User: The target is a glutaredoxin-like protein from Bacillota.

Its sequence is: MNVQFYSRPNCTLCEDARMMLQLVKEDVELHIEEINIEDNDDIHEKYLLRIPVIESNGVVIQEGRIDYPTLLEAFTS

The starting nanobody, numbered sequentially along the chain, is: QLQLVESGGGLVQAGGSLRLSCTASGRTDVMGWFRQGPGKEREFVALINTSKGSTYYADSVKGRFTISRDNAKNTLYLQMNSLKSEDTAVYYCAAYRIDEETGEGITYWGKGTRVTVSS

Backbone model:
Amino acid sequence: MNVQFYSRPNCTLCEDARMMLQLVKEDVELHIEEINIEDNDDIHEKYLLRIPVIESNGVVIQEGRIDYPTLLEAFTS
Amino acid sequence: QLQLVESGGGLVQAGGSLRLSCTASGRTDVMGWFRQGPGKEREFVALINTSKGSTYYADSVKGRFTISRDNAKNTLYLQMNSLKSEDTAVYYCAAYRIDEETGEGITYWGKGTRVTVSS
């Protein structure tokens, strides 16, 4: 399953989300494309106030304060 | 409360190698390393799952750094090879633990160990 993970450095919520995605990989084969929003001005503008953002196939799965049980359910149902 | 104790930081010449260690005081679900260089923001380095050992690396360290774990010692390692000056940072051990009753996870942090790569 292909996942886009929008983040930036020094972001506590992003670090938590990365841990949760890593744990989901125990149950689901994930191909994580991590995108640092600071690398592109258009992406930075779109996601700065929303990060961390977890998307798959153009659909936001969760953003901001990520909840592990909800994240796991989204990938396993 | 989970405690993380790092060791192994020091001064090393560019091109050299260094191995960091982090011992956890209890159960973990994910462990990993983050770093903060001089005048920079803290960034992700590598993660490893405690159970299945799946790994995930930042692009800047792939092929040079290896994360591993000794389950018997509850100890996390970071083998750093082909070190560059930009690897100079305080390296932090991190661990993630899910509370099995509530489903909530908490990230715990070590105090850090300093790595300096001289040219």

Advisor: All structures and binding effects here come from computation rather than measurement.

User: What happens if the binder takes serine 51 to threonine together with tyrosine 56 to phenylalanine?

Advisor: This candidate is expected to be a far weaker binder than the starting design, which is the template until something improves on it. In the template, Ser51 only grazes the target's Glu26, while Tyr56 rests against the target's Arg18 and hydrogen-bonds to its Glu34. The candidate has no reliable bound pose. Phenylalanine lacks the hydroxyl for that bond, which may matter, but the two edits cannot be separated.

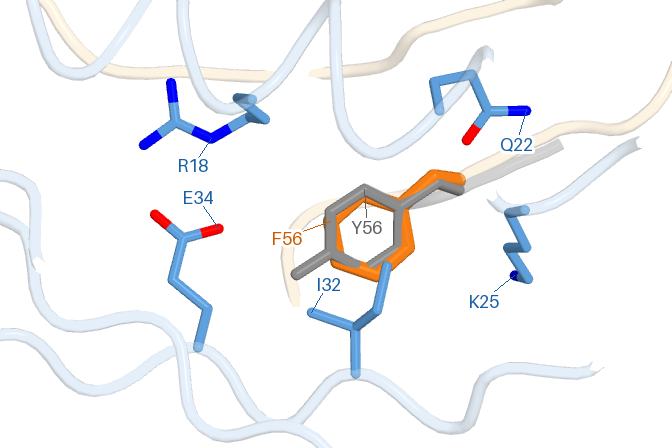
Tyrosine 56 to phenylalanine, with the old side chain gray, the new one orange, and target residues including Arg18 and Glu34 blue. These views use one predicted model apiece and draw its polar contacts as dashes; the text counts only contacts that most of the models share.

User: What about tyrosine 96 to phenylalanine?

Advisor: It is a much poorer predicted binder. The binder's Tyr96 lies against Met19, Met20 and Leu23, a hydrophobic patch on a target helix, and with phenylalanine the nanobody cannot be placed with confidence. The ring is retained, so these contacts do not explain the loss.

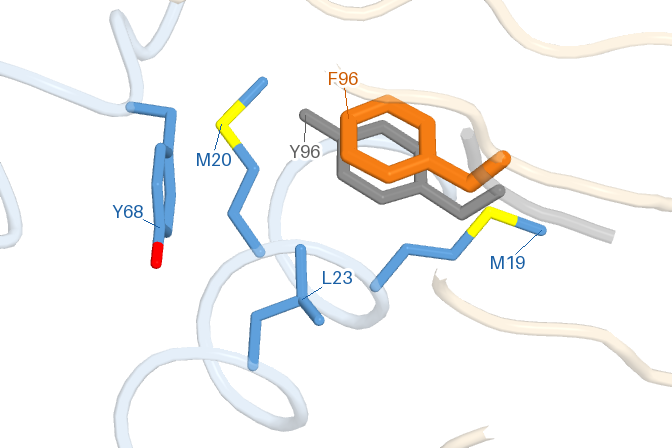
Tyrosine 96 to phenylalanine, beside the target's Met19, Met20, Leu23 and Tyr68.

User: And asparagine 49 to glutamine with tyrosine 56 to proline?

Advisor: The pair is expected to make a far weaker binder. The binder's Asn49 hydrogen-bonds to both the backbone and side chain of the target's Gln22, and Tyr56 meets the target's Arg18 and Glu34. No dependable complex emerges after the edits. Glutamine may be too long, and proline removes the ring and constrains the backbone, so either could be responsible.

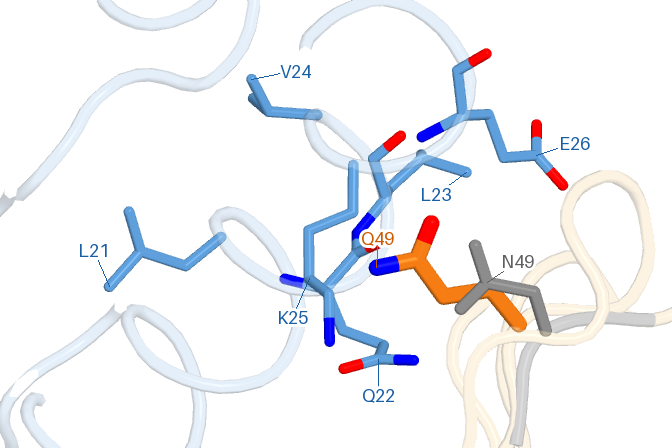
Asparagine 49 to glutamine, overlaid on the template's pose near the target's Gln22 and Glu26.

User: How does aspartate 29 to tyrosine do alongside tyrosine 96 to phenylalanine?

Advisor: This is a far poorer predicted binder, with no trustworthy pose. In the template, Asp29 touches the target's Leu23, part of the patch that Tyr96 covers. The edit at 96 is already very costly alone, so little can be learned about Tyr29.

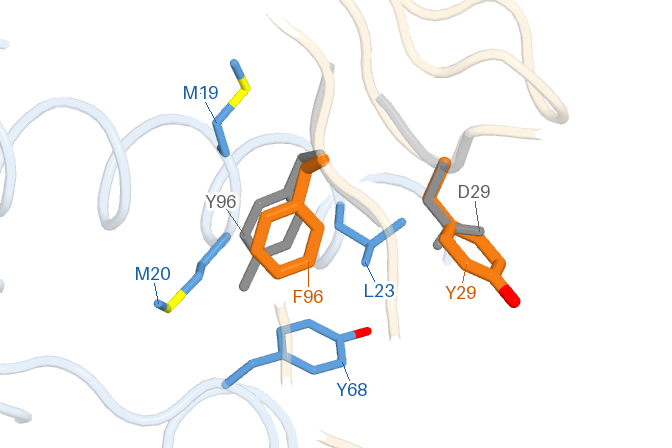
Aspartate 29 to tyrosine and tyrosine 96 to phenylalanine, overlaid on the template's pose by the target's Met19, Met20 and Leu23.

User: What does lysine 52 to arginine do?

Advisor: On this template, it is expected to give a much weaker binder. The binder's Lys52 lies along the target's Glu26 and hydrogen-bonds to its backbone, whereas the candidate's placement is uncertain. Arginine keeps the positive charge and can also donate hydrogen bonds, so the contacts offer no clear reason.

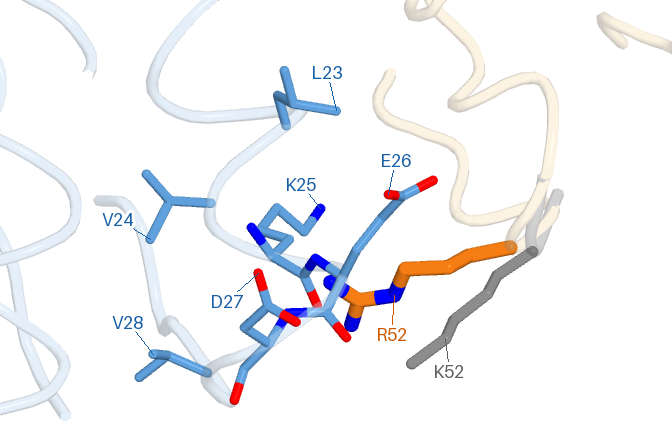
Lysine 52 to arginine, superimposed on the template's pose near the target's Lys25, Glu26 and Asp27.

User: And lysine 52 to histidine?

Advisor: That makes a far poorer predicted binder, without a settled position on the target. Histidine is shorter than lysine and mostly neutral, so it may not reproduce the contact with the target's acidic Glu26.

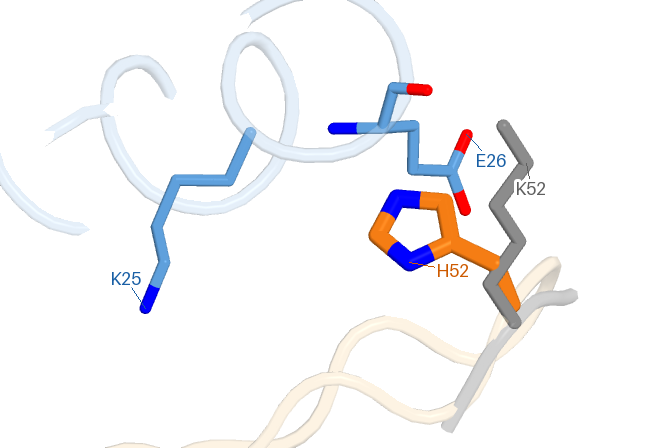
Lysine 52 to histidine, superimposed on the template's pose beside the target's Lys25 and Glu26.

User: What comes of glutamate 104 to tyrosine?

Advisor: The candidate is expected to be a weaker binder. The binder's Glu104 has no consistent partner on the target, yet with tyrosine the bound arrangement becomes uncertain. No direct contact accounts for this.

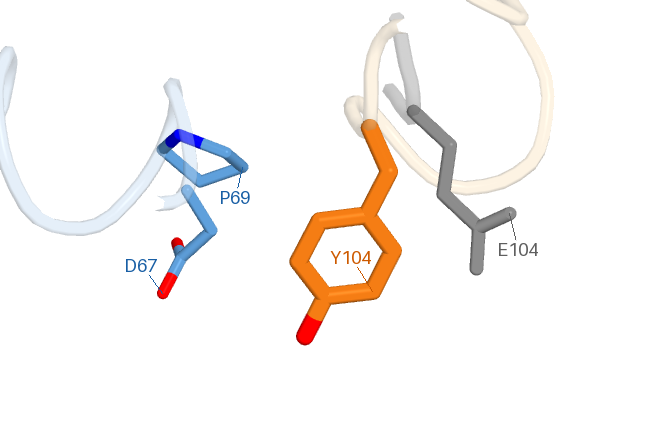
Glutamate 104 to tyrosine, with the target's Asp67 and Pro69.

User: How about asparagine 49 to serine?

Advisor: It is about as good a predicted binder as the template, so the edit is not carried forward. Like asparagine, serine hydrogen-bonds to the backbone and side chain of the target's Gln22 and touches its Glu26, though it no longer packs against Gln22. Elsewhere, the binder's Lys52 gains a hydrogen bond from its backbone to Glu26, and the binder's Glu41 loses its salt bridge to the target's Arg8. A small polar side chain that preserves the bonds to Gln22 seems sufficient.

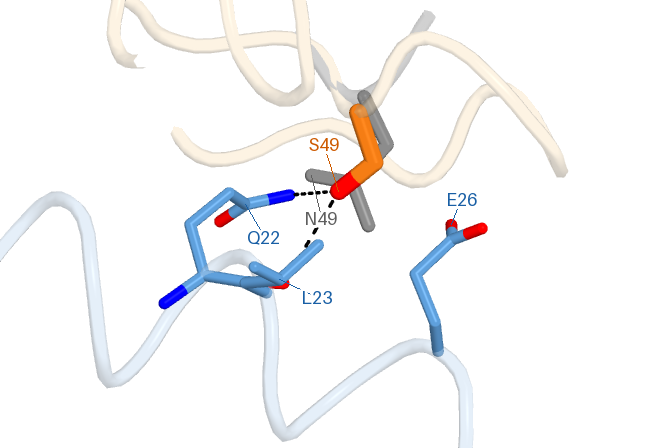
Asparagine 49 to serine, next to the target's Gln22, Leu23 and Glu26.

User: What is the effect of threonine 107 to isoleucine?

Advisor: A much weaker binder is expected. The binder's Thr107 hydrogen-bonds to Asp16 on the target helix, and the isoleucine version finds no convincing pose. Isoleucine is branched like threonine but has no hydroxyl, which probably leaves the carboxylate facing a nonpolar group.

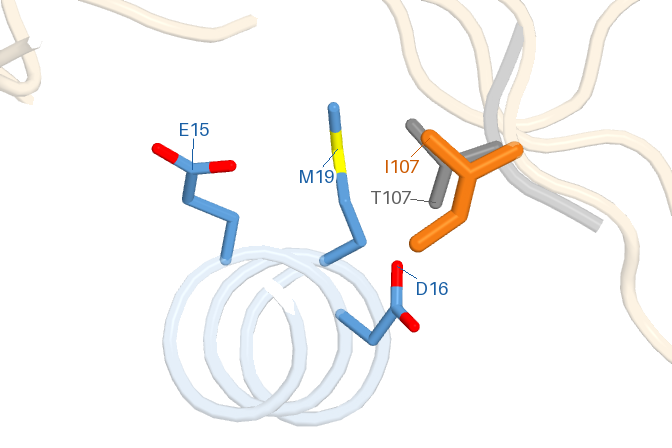
Threonine 107 to isoleucine, overlaid on the template's pose near the target's Glu15, Asp16 and Met19.

User: What about leucine 47 to glutamine plus serine 51 to tyrosine?

Advisor: Together they give a far poorer predicted binder. The binder's Leu47 nestles against the target's Arg18, Met19 and Gln22, while Ser51 just brushes the target's Glu26. The edited complex is too uncertain to show new contacts. A polar amide may suit the leucine's site badly, or tyrosine may be too bulky at 51, but neither edit is isolated.

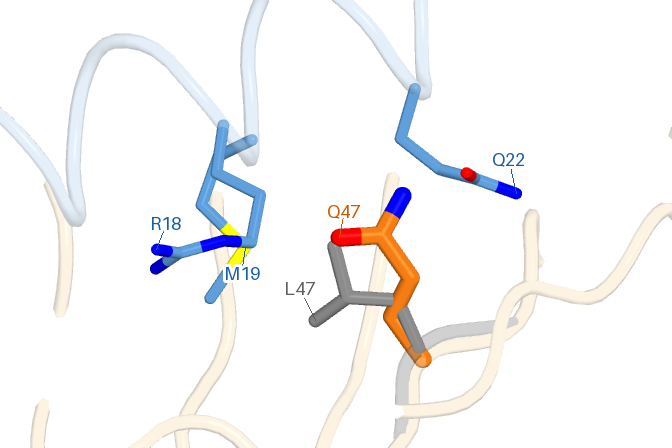
Leucine 47 to glutamine, placed on the template's pose against the target's Arg18, Met19 and Gln22.

User: And threonine 107 to phenylalanine?

Advisor: This candidate is expected to be a far weaker binder, and it has no reliable placement. Like isoleucine, phenylalanine cannot supply the hydrogen bond to the target's Asp16. Two differently shaped nonpolar residues faring alike suggests that the hydroxyl matters.

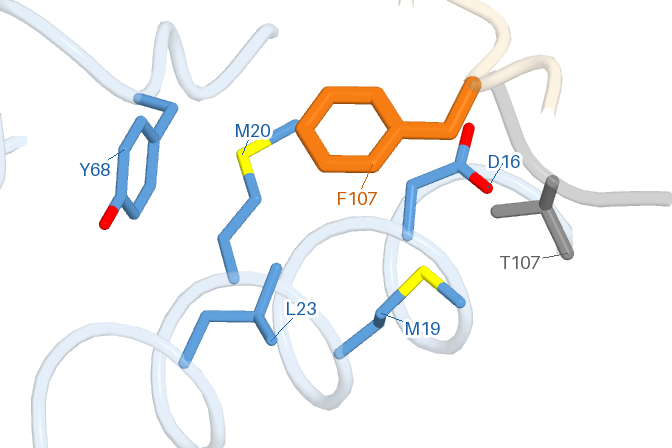
Threonine 107 to phenylalanine, with target residues including Asp16, Met19 and Met20.

User: How does leucine 47 to isoleucine fare?

Advisor: It is a much poorer predicted binder. Leucine's fit against the target's Arg18, Met19 and Gln22 gives way to an unresolved pose. Isoleucine has the same size and similar hydrophobicity but branches closer to the backbone, so the site appears sensitive to shape.

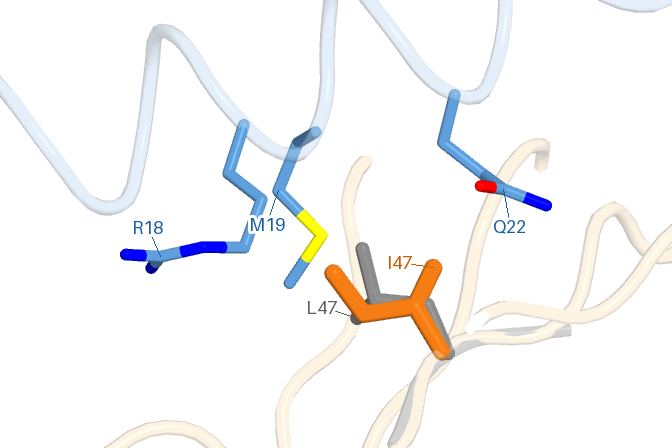
Leucine 47 to isoleucine, placed on the template's pose by the target's Arg18, Met19 and Gln22.

User: What follows from threonine 50 to valine with glutamate 104 to isoleucine?

Advisor: The expected result is a far weaker binder, with no well-defined complex. Neither binder residue touches the target consistently in the template, so the contacts explain neither the loss nor which edit causes it.

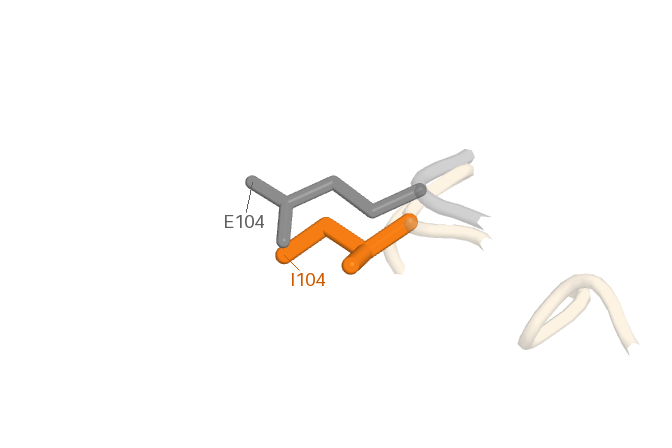
Glutamate 104 to isoleucine, overlaid on the template's pose with no target residue near enough to draw.

User: What about glutamate 100 to tyrosine with glycine 103 to lysine?

Advisor: This candidate is expected to be a far stronger binder, and it becomes the template. The binder's Gly103 only skims the target's Tyr68 and Pro69, whereas Lys103 rests against Pro69. Position 100 makes no lasting contact before or after. The binder's Ser54 also gains contact with the target's Lys25. The added packing may help, as may making the binder less negative against an acidic target, but neither edit can take the credit alone.

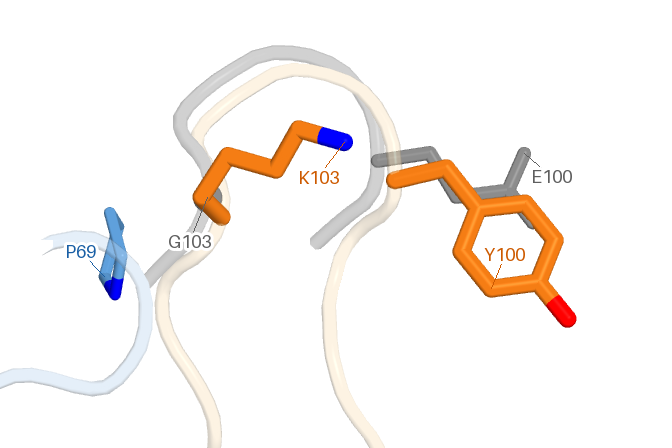
Glycine 103 to lysine and glutamate 100 to tyrosine, with the target's Pro69.

User: On that template, what does aspartate 29 to valine do?

Advisor: It yields a far poorer predicted binder. Valine packs against the target's Leu23, which Asp29 hardly reaches in this template. However, the binder's Phe34 loses contact with the target's Glu15, and its Tyr96 with the target's Met20. The binder's Glu41 also no longer sits near the target's like-charged Glu38, which ought to be a relief. The local gain may come with a shift that costs more packing elsewhere.

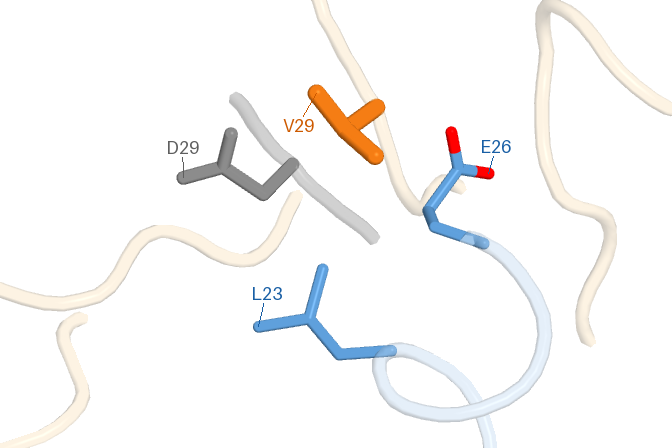
Aspartate 29 to valine, near the target's Leu23 and Glu26.

User: And lysine 52 to arginine on the current template?

Advisor: Here it gives a better predicted binder, which becomes the new template. Arg52 keeps lysine's packing against the target's Glu26 and the hydrogen bond to that residue's backbone, and adds a salt bridge to it. That plausibly explains the gain. The same edit is strongly unfavorable in the starting design, so its benefit appears to depend on the edits at 100 and 103, for reasons the contacts do not reveal.

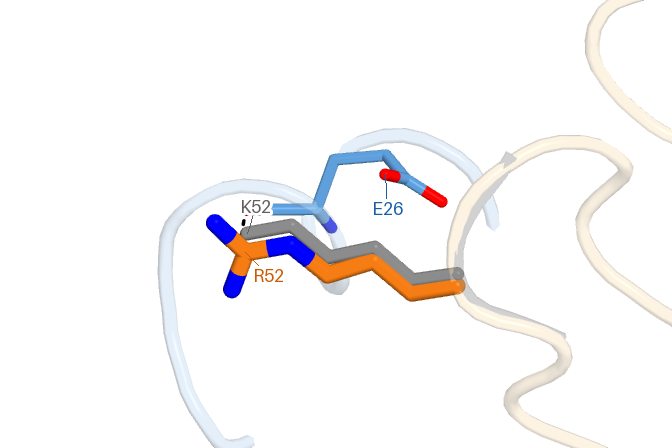
Lysine 52 to arginine, beside the target's Glu26.

User: What happens with isoleucine 98 to phenylalanine?

Advisor: It is expected to be a much weaker binder, so the template stays. The binder's Ile98 sits against the target's Leu23 and Tyr68, and with phenylalanine no credible pose appears. The larger, rigid ring may not fit that space.

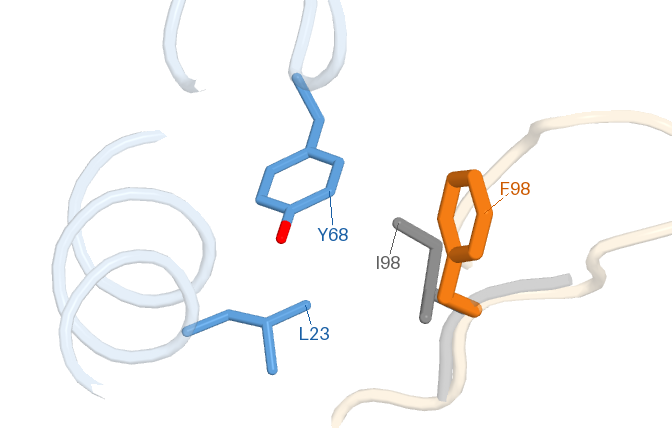
Isoleucine 98 to phenylalanine, superimposed on the template's pose by the target's Leu23 and Tyr68.

User: Which design is best overall?

Advisor: The best carries lysine 52 to arginine, glutamate 100 to tyrosine and glycine 103 to lysine. It is a far better predicted binder than the starting design, with moderate confidence in its modelled interface.

Its sequence is: QLQLVESGGGLVQAGGSLRLSCTASGRTDVMGWFRQGPGKEREFVALINTSRGSTYYADSVKGRFTISRDNAKNTLYLQMNSLKSEDTAVYYCAAYRIDYETKEGITYWGKGTRVTVSS

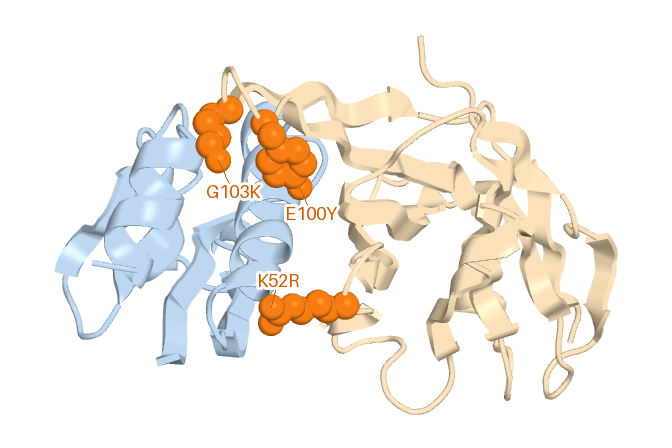
The whole final complex, with the target pale blue, the binder pale orange, and side chains that differ from the start as orange spheres.

User: What does this target want from a binder?

Advisor: The predictions favor closely fitted hydrophobic and aromatic side chains over the target helix bearing Arg18, Met19, Met20 and Leu23. The binder supplies Val30, Phe34, Phe44, Leu47, Tyr96 and Ile98 there.

Around that core, they favor matched polar partners: a small hydrogen-bonding residue at binder position 49, asparagine or serine, for the target's Gln22, and threonine at 107 for the target's Asp16. The binder's Arg42 pairs with the target's Glu15 and its Tyr56 with the target's Glu34, though neither is edited alone. Tyr100 and Lys103 are favored together in the binder, with the lysine against the target's Pro69, and with them present arginine at 52 is preferred for the target's Glu26.

The predictions argue against nonpolar residues at binder position 107, histidine at 52, valine at 29, phenylalanine at 98 and tyrosine at 104. Even conservative edits in the core, such as moving the branch of Leu47 or removing the hydroxyl of Tyr96, are expected to give a far weaker binder.